The target is Universal stress protein F from Alphaproteobacteria.

Target sequence: MFKKIMAPVDLAHMDRLEKALKCTADLAKHYDAEVIFVGVTSSTPSSMAHTPAEYAEKLDAFAKDQGSANGFTASGDALVSHDPSSDVDDILLKAVKDTGADLVVMASHVPNIMDYVWPSNGGKIAEHAECSVMVVRT

Starting binder sequence: GLFDGYDPSIEFVDEDPSISMERYHVYVDDDIVILELYNVPYRGLAAKPRAPEDKIELTVYLAPGYSKEEIVDLARVLGVKVVKLVEEERAR

All structures and outcomes here come from comparing computed predictions, not from measurements.

The first variant makes three edits to the binder, Ala63Pro, Lys81Ile and Glu87Lys, and the modelled interaction gets stronger. On the binder's helix, Lys81 forms a salt bridge with target Asp26, whereas isoleucine lies against target Cys23, Asp26 and Leu27. The binder shifts, and its Lys84 takes over the salt bridge, so a plausible benefit is added nonpolar contact with the charge pairing preserved. In a loop, Pro63 rests on target Cys131 and Ser132 but lacks alanine's backbone hydrogen bond to Ser132. Position 87 has no lasting contact either way. No edit can be credited alone, and all three enter the parent sequence, the best design so far, on which new variants are built.

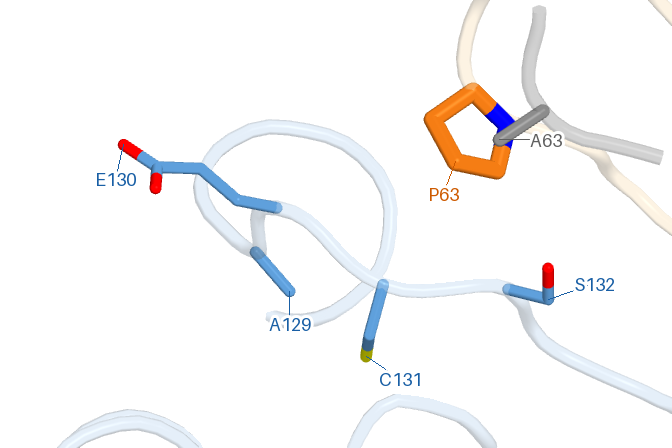
Ala63Pro beside target Ala129, Glu130, Cys131 and Ser132, with the old side chain gray, the new one orange and target residues blue. Here and below, any dashes link polar atoms that lie close in one sampled model; only those that persist from model to model count as bonds in the text.

Leu58Lys with Leu74Phe weakens the modelled interaction. Leu58 sits on the binder strand that pairs with a target strand, and it touches target Val136. Lysine keeps that contact and reaches target Cys23, but probably pays for bringing a charge into nonpolar surroundings. On the helix, Phe74 adds target Leu27 and Met134 to leucine's contacts with Met1, Phe2 and Tyr31. Touching more residues need not mean fitting better, and neither edit is kept.

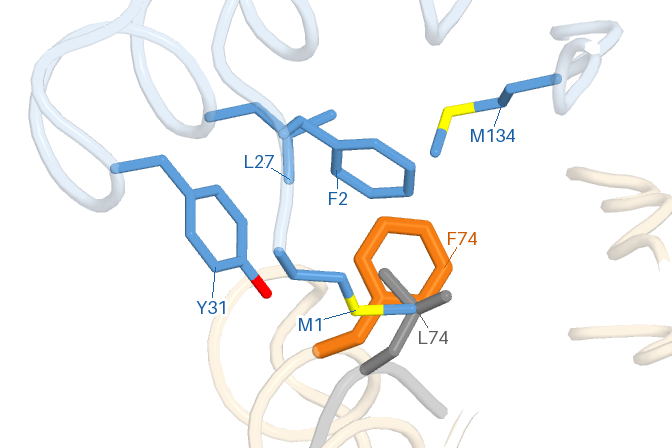
Leu74Phe among target Met1, Phe2, Leu27, Tyr31 and Met134.

With Tyr38Glu, Glu57Asn and Ile81Met, the modelled interaction is essentially unchanged. On the pairing strand, Asn57 gives up salt bridges to target Lys19 and Arg137 but retains the backbone hydrogen bond to Arg137. Met81 covers the same target residues as isoleucine, and strand position 38 makes no stable contact. This suggests that the charge at 57 is dispensable and that 81 accepts another hydrophobic side chain. The parent sequence stays as it is.

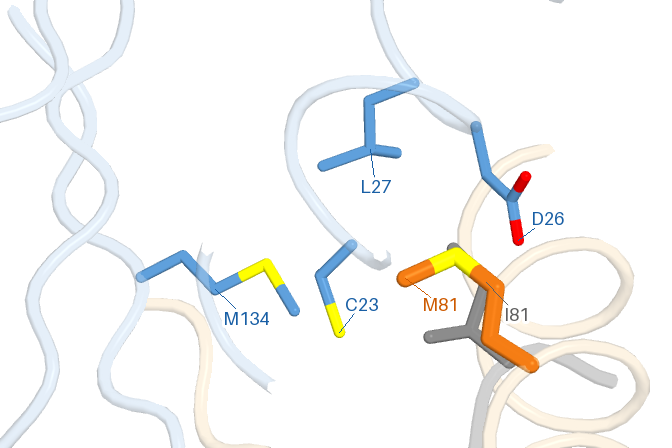
Ile81Met against target Cys23, Asp26, Leu27 and Met134.

Glu53Lys, Ile56Gln and Tyr61Met together make the modelled interaction much weaker. Met61 preserves the strand's backbone hydrogen bond to target Val133 but loses tyrosine's packing against that residue. In the preceding loop, position 53 loses a faint contact with target Arg137, while Gln56 only grazes the target. The binder also shifts, and its Leu85 leaves target Lys22. Losing the aromatic ring is a reasonable suspect, though it is not tested alone. The edits are dropped.

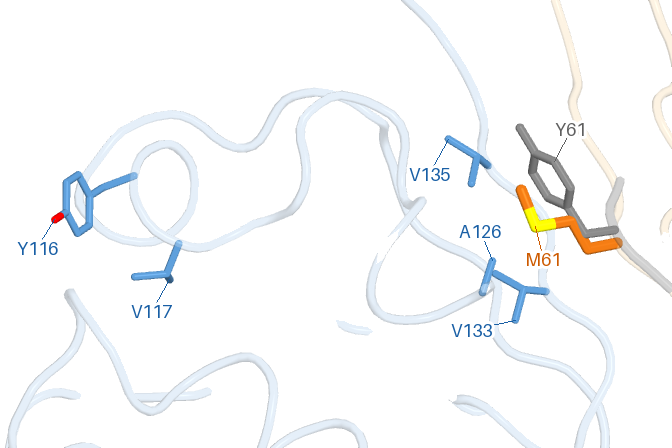
Tyr61Met near target Tyr116, Val117, Val133 and Val135.

A variant carrying Leu58Val, Leu78Gln and Glu89Leu weakens the modelled interaction sharply. In the parent sequence, binder Leu58 and Leu78 meet target Val136 and Met134 respectively, and binder Glu89 pairs with target Arg137. The variant cannot be placed reliably on the target, so its contacts are unknown. Shortening a hydrophobic strand residue, making a helix leucine polar and removing a helix charge could each contribute. None is carried forward.

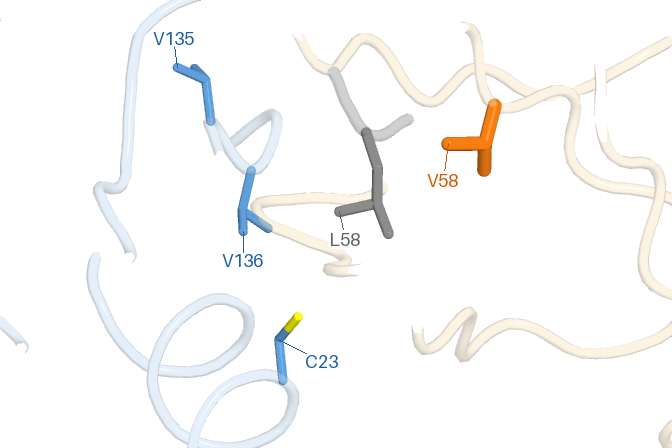
Leu58Val, with the variant laid onto the parent's pose, near target Cys23, Val135 and Val136.

Ile56Val and Glu57Leu leave the modelled interaction about level. Valine brushes target Arg137 just as isoleucine does. Leu57 loses both of glutamate's salt bridges but holds the backbone hydrogen bond to Arg137, and binder Glu53 gains a backbone hydrogen bond to that residue. Again the main chain at 57 seems to matter more than the charge. The parent sequence is retained.

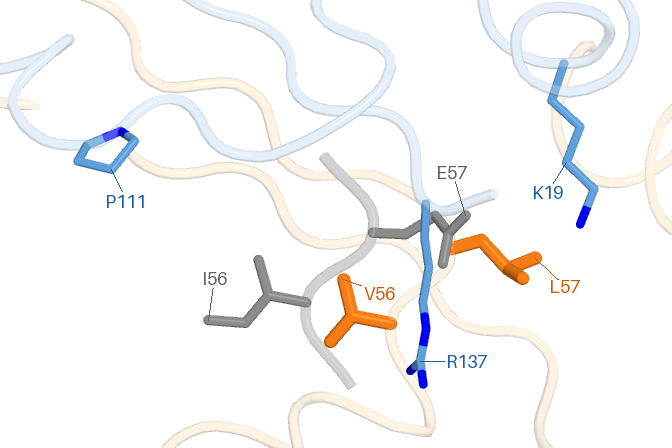
Glu57Leu and Ile56Val with target Lys19, Pro111 and Arg137.

Pairing Thr59Gly with Lys84Arg makes no appreciable difference to the modelled interaction. Gly59 still forms the strand's backbone hydrogen bond to target Val135, which requires no side chain. On the helix, arginine preserves the positive charge and the salt bridge to target Asp26. Both positions appear to go on doing their jobs, and the edits are not adopted.

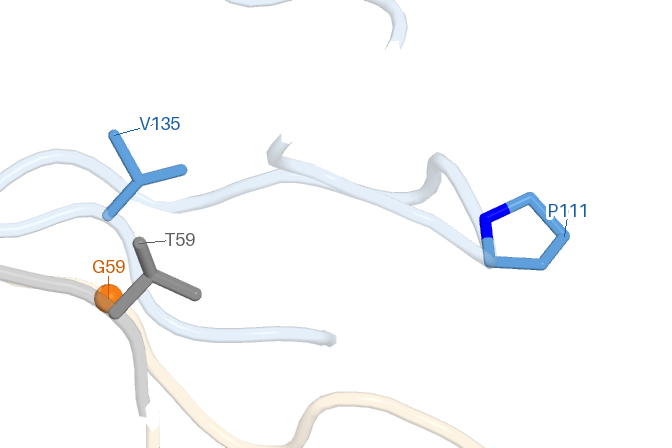
Thr59Gly near target Pro111 and Val135.

After Leu45Val and Val82Tyr, the modelled interaction is stronger. Neither strand position 45 nor helix position 82 holds a persistent target contact before or after. Elsewhere, binder Ile32 meets target Trp118 and binder Ile56 meets target Lys19, while binder Leu2 leaves target Asp26 and His30, and binder Glu57 loses its bridge to Lys19. The effect may be indirect, but the contacts do not establish a cause. Both edits join the parent sequence.

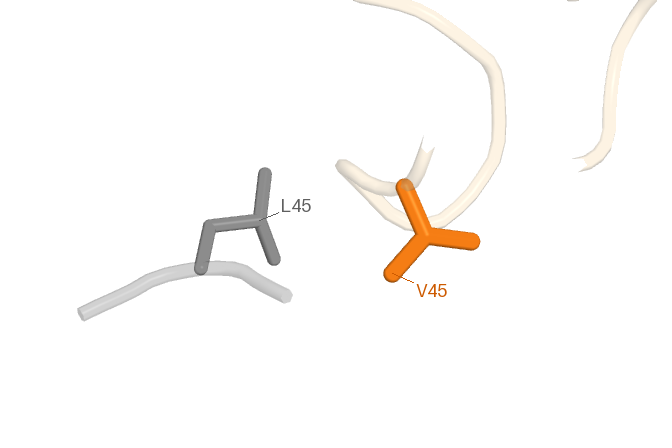
Leu45Val, with the old binder laid onto the new pose and no target residue near enough to draw.

Glu57Leu returns alongside Glu70Asp, and the modelled interaction gets weaker. Position 57 keeps its backbone bond to target Arg137, and the shorter Asp70 on the helix still touches target Met1. However, binder Ile56 and Leu78 lose their respective contacts with target Lys19 and Met134. The earlier tolerance of Leu57 points toward Asp70, but the parent sequence has changed since then, so this is tentative. The pair is set aside.

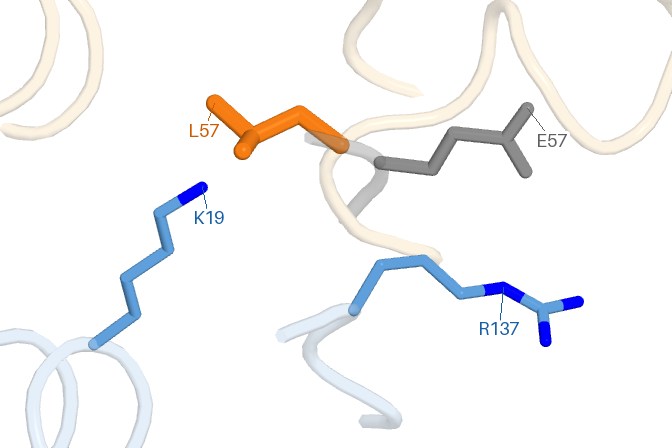
Glu57Leu beside target Lys19 and Arg137.

Combining Tyr61Ser and Leu85Tyr gives a far weaker modelled interaction. In this parent sequence, Tyr61 nestles against target Met114, Trp118 and Val133, while serine keeps only the backbone bond to Val133. On the helix, Leu85 touches target Lys19 and Lys22. Tyrosine instead meets Lys22, Cys23 and Asp26, hydrogen bonding to the last. The binder moves, and its Glu88 loses a salt bridge to target Lys22. Both variants lacking Tyr61 fare badly, which suggests that its ring matters, although the bulk of Tyr85 may also hurt. Neither edit is kept.

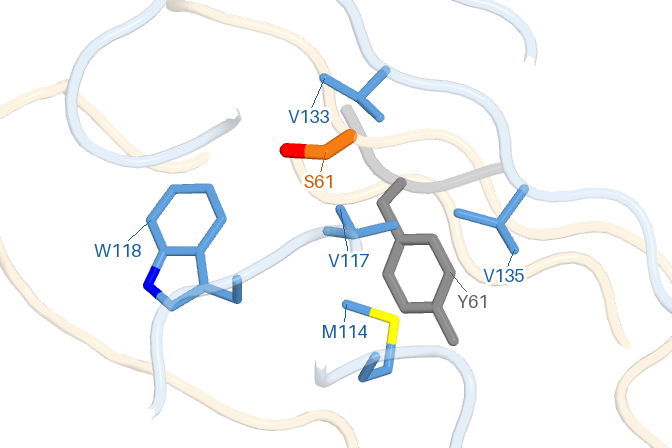
Tyr61Ser among target Met114, Val117, Trp118, Val133 and Val135.

Val40Asp on its own strengthens the modelled interaction. This loop position has no consistent target contact with either side chain. Elsewhere, binder Leu2 regains target Asp26 and His30, and binder Phe3 also reaches His30, while some contacts disappear, including that of binder Ile32 with target Trp118. Aspartate may suit the loop better than a hydrophobic residue, but no direct contact explains the gain. Asp40 becomes part of the parent sequence.

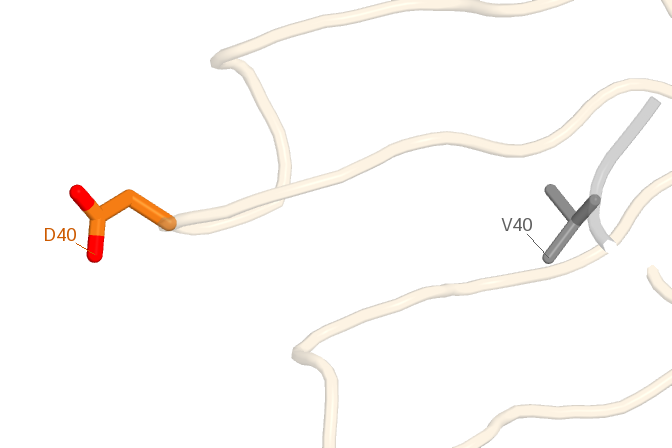
Val40Asp, with the old binder laid onto the new pose and no target residue within drawing range.

Under Thr59Tyr, Tyr66Thr and Ile81Asn, the modelled interaction weakens greatly. No dependable arrangement of the complex emerges, so only the old contacts offer clues. Binder Thr59 bonds through its backbone to target Val135, the binder's loop residue Tyr66 leans on target Met1, and binder Ile81 covers target Cys23, Asp26 and Leu27. Polar asparagine may fit poorly where isoleucine and methionine both serve, but adding a ring at 59 or removing one at 66 could matter as much. The variant is discarded.

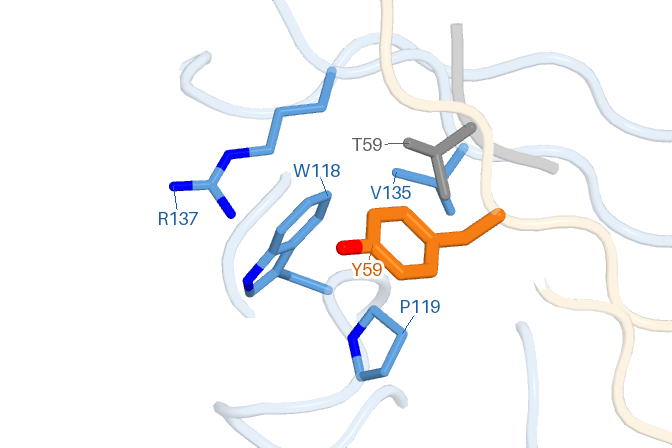
Thr59Tyr near target Trp118, Pro119, Val135 and Arg137.

Thr59Ile, Lys68Arg and Arg76Met yield a stronger modelled interaction. Ile59 maintains the backbone bond to target Val135, and helix positions 68 and 76 have no settled target contact in either form. Binder Asp40 now touches target Trp118, and binder Phe3 replaces Leu2 against target Asp26, although binder Asp4 brings a like charge near that aspartate. Isoleucine favors strands and might steady the pairing, but its share is not isolated. All three edits pass into the parent sequence.

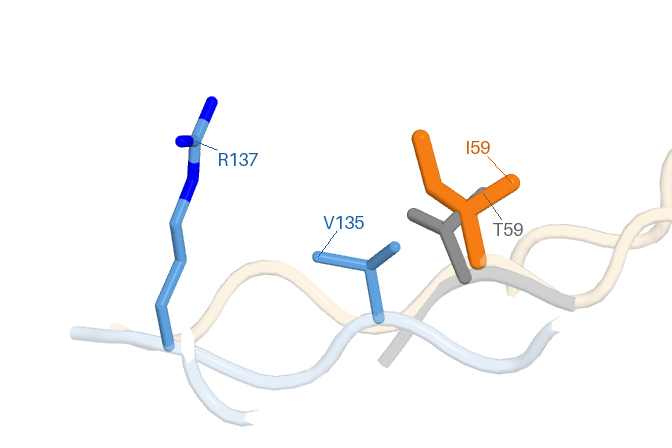
Thr59Ile beside target Val135 and Arg137.

The single edit Asp73Glu makes the modelled interaction weaker. From the binder's helix, Asp73 hydrogen bonds to both His30 and Tyr31 of the target, while glutamate keeps only the bond to His30. The charge is the same, so the extra methylene group probably spoils the geometry needed to reach both partners. Asp73 stays.

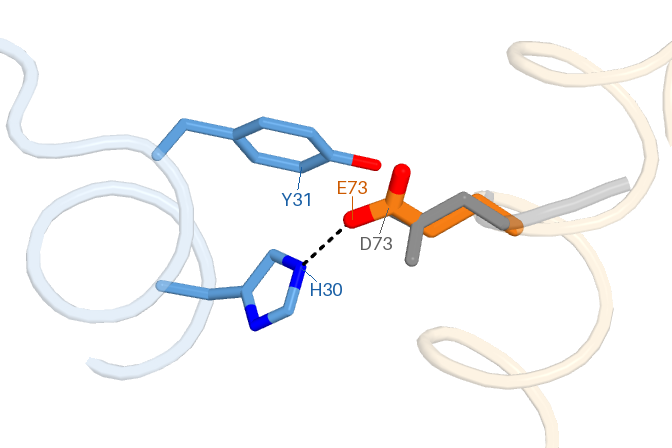
Asp73Glu facing target His30 and Tyr31.

With Val45Ser, the modelled interaction becomes much weaker. Val45 only skims target Trp118, and serine has no regular target contact. Binder Phe3 also loses target Asp26 and His30, though other contacts appear. So small a direct contact hardly explains so large an effect. Perhaps a hydrophobic residue on this strand supports the binder's own fold, as leucine and valine both could. The parent sequence keeps valine.

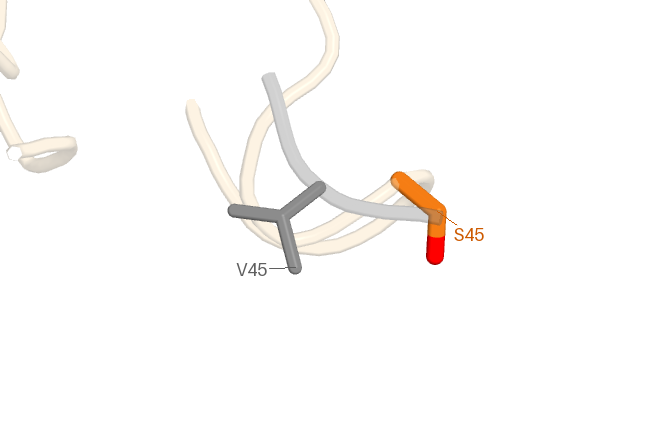
Val45Ser, with the old binder laid onto the new pose and no target residue close enough to show.

Leu78Ala plus Glu89Lys weakens the modelled interaction by a wide margin. Alanine loses leucine's light touch on target Met134. Further along the helix, Glu89 forms a salt bridge with target Lys19, whereas Lys89 finds no lasting partner and may be repelled. Positions 78 and 89 change together in both variants that alter them, so their effects cannot be separated. These edits are not kept.

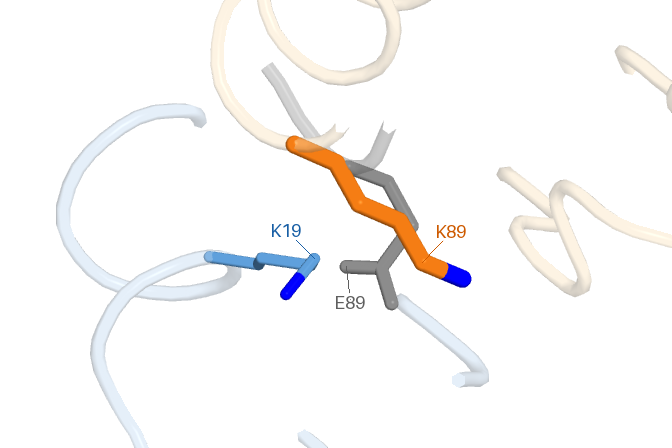
Glu89Lys near target Lys19.

The best design overall carries Val40Asp, Leu45Val, Thr59Ile, Ala63Pro, Lys68Arg, Arg76Met, Lys81Ile, Val82Tyr and Glu87Lys. Its modelled interaction is far stronger than that of the starting binder, and its interface is predicted with confidence.

Final binder sequence: GLFDGYDPSIEFVDEDPSISMERYHVYVDDDIVILELYNDPYRGVAAKPRAPEDKIELIVYLPPGYSREEIVDLAMVLGVIYVKLVKEERAR

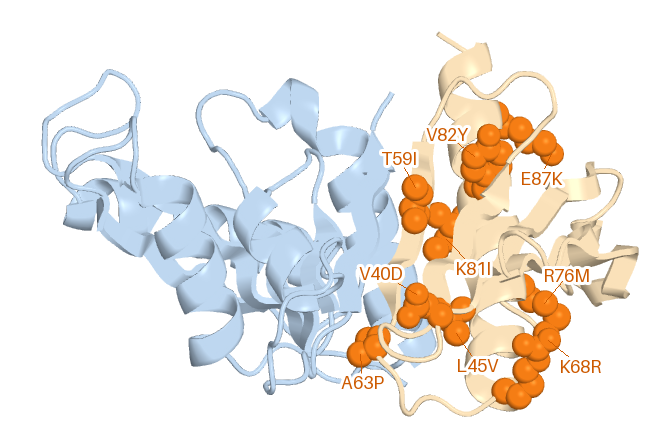
The whole final complex, with the target pale blue, the binder pale orange and side chains that differ from the start as orange spheres.

For this target, the predictions favor a binder strand whose positions 57, 59 and 61 make backbone hydrogen bonds to target Arg137, Val135 and Val133. The charge at 57 appears optional, and 59 accepts threonine, glycine or isoleucine, with isoleucine in the best design. The more demanding side chains seem to be Leu58, against target Met134 and Val136, and aromatic Tyr61, against target Met114 and Trp118.

Along the binder's helix, the predictions favor a short aspartate at 73 for target His30 and Tyr31, leucines at 74 and 78, and a hydrophobic residue at 81 beside target Leu27. The best design also matches charges, with a positive residue at 84 for target Asp26 and glutamates at 88 and 89 for target Lys22 and Lys19. At the edge of the interface, near target Trp118, binder Asp40 and Val45 are favored despite little direct contact.

The clearest things to avoid are serine at 45 and glutamate at 73, each of which weakens the modelled interaction on its own. Combined edits also argue, less directly, against a charged or smaller residue at 58, removing the ring at 61, a polar or small residue at 78, asparagine at 81 and losing the negative charge at 89.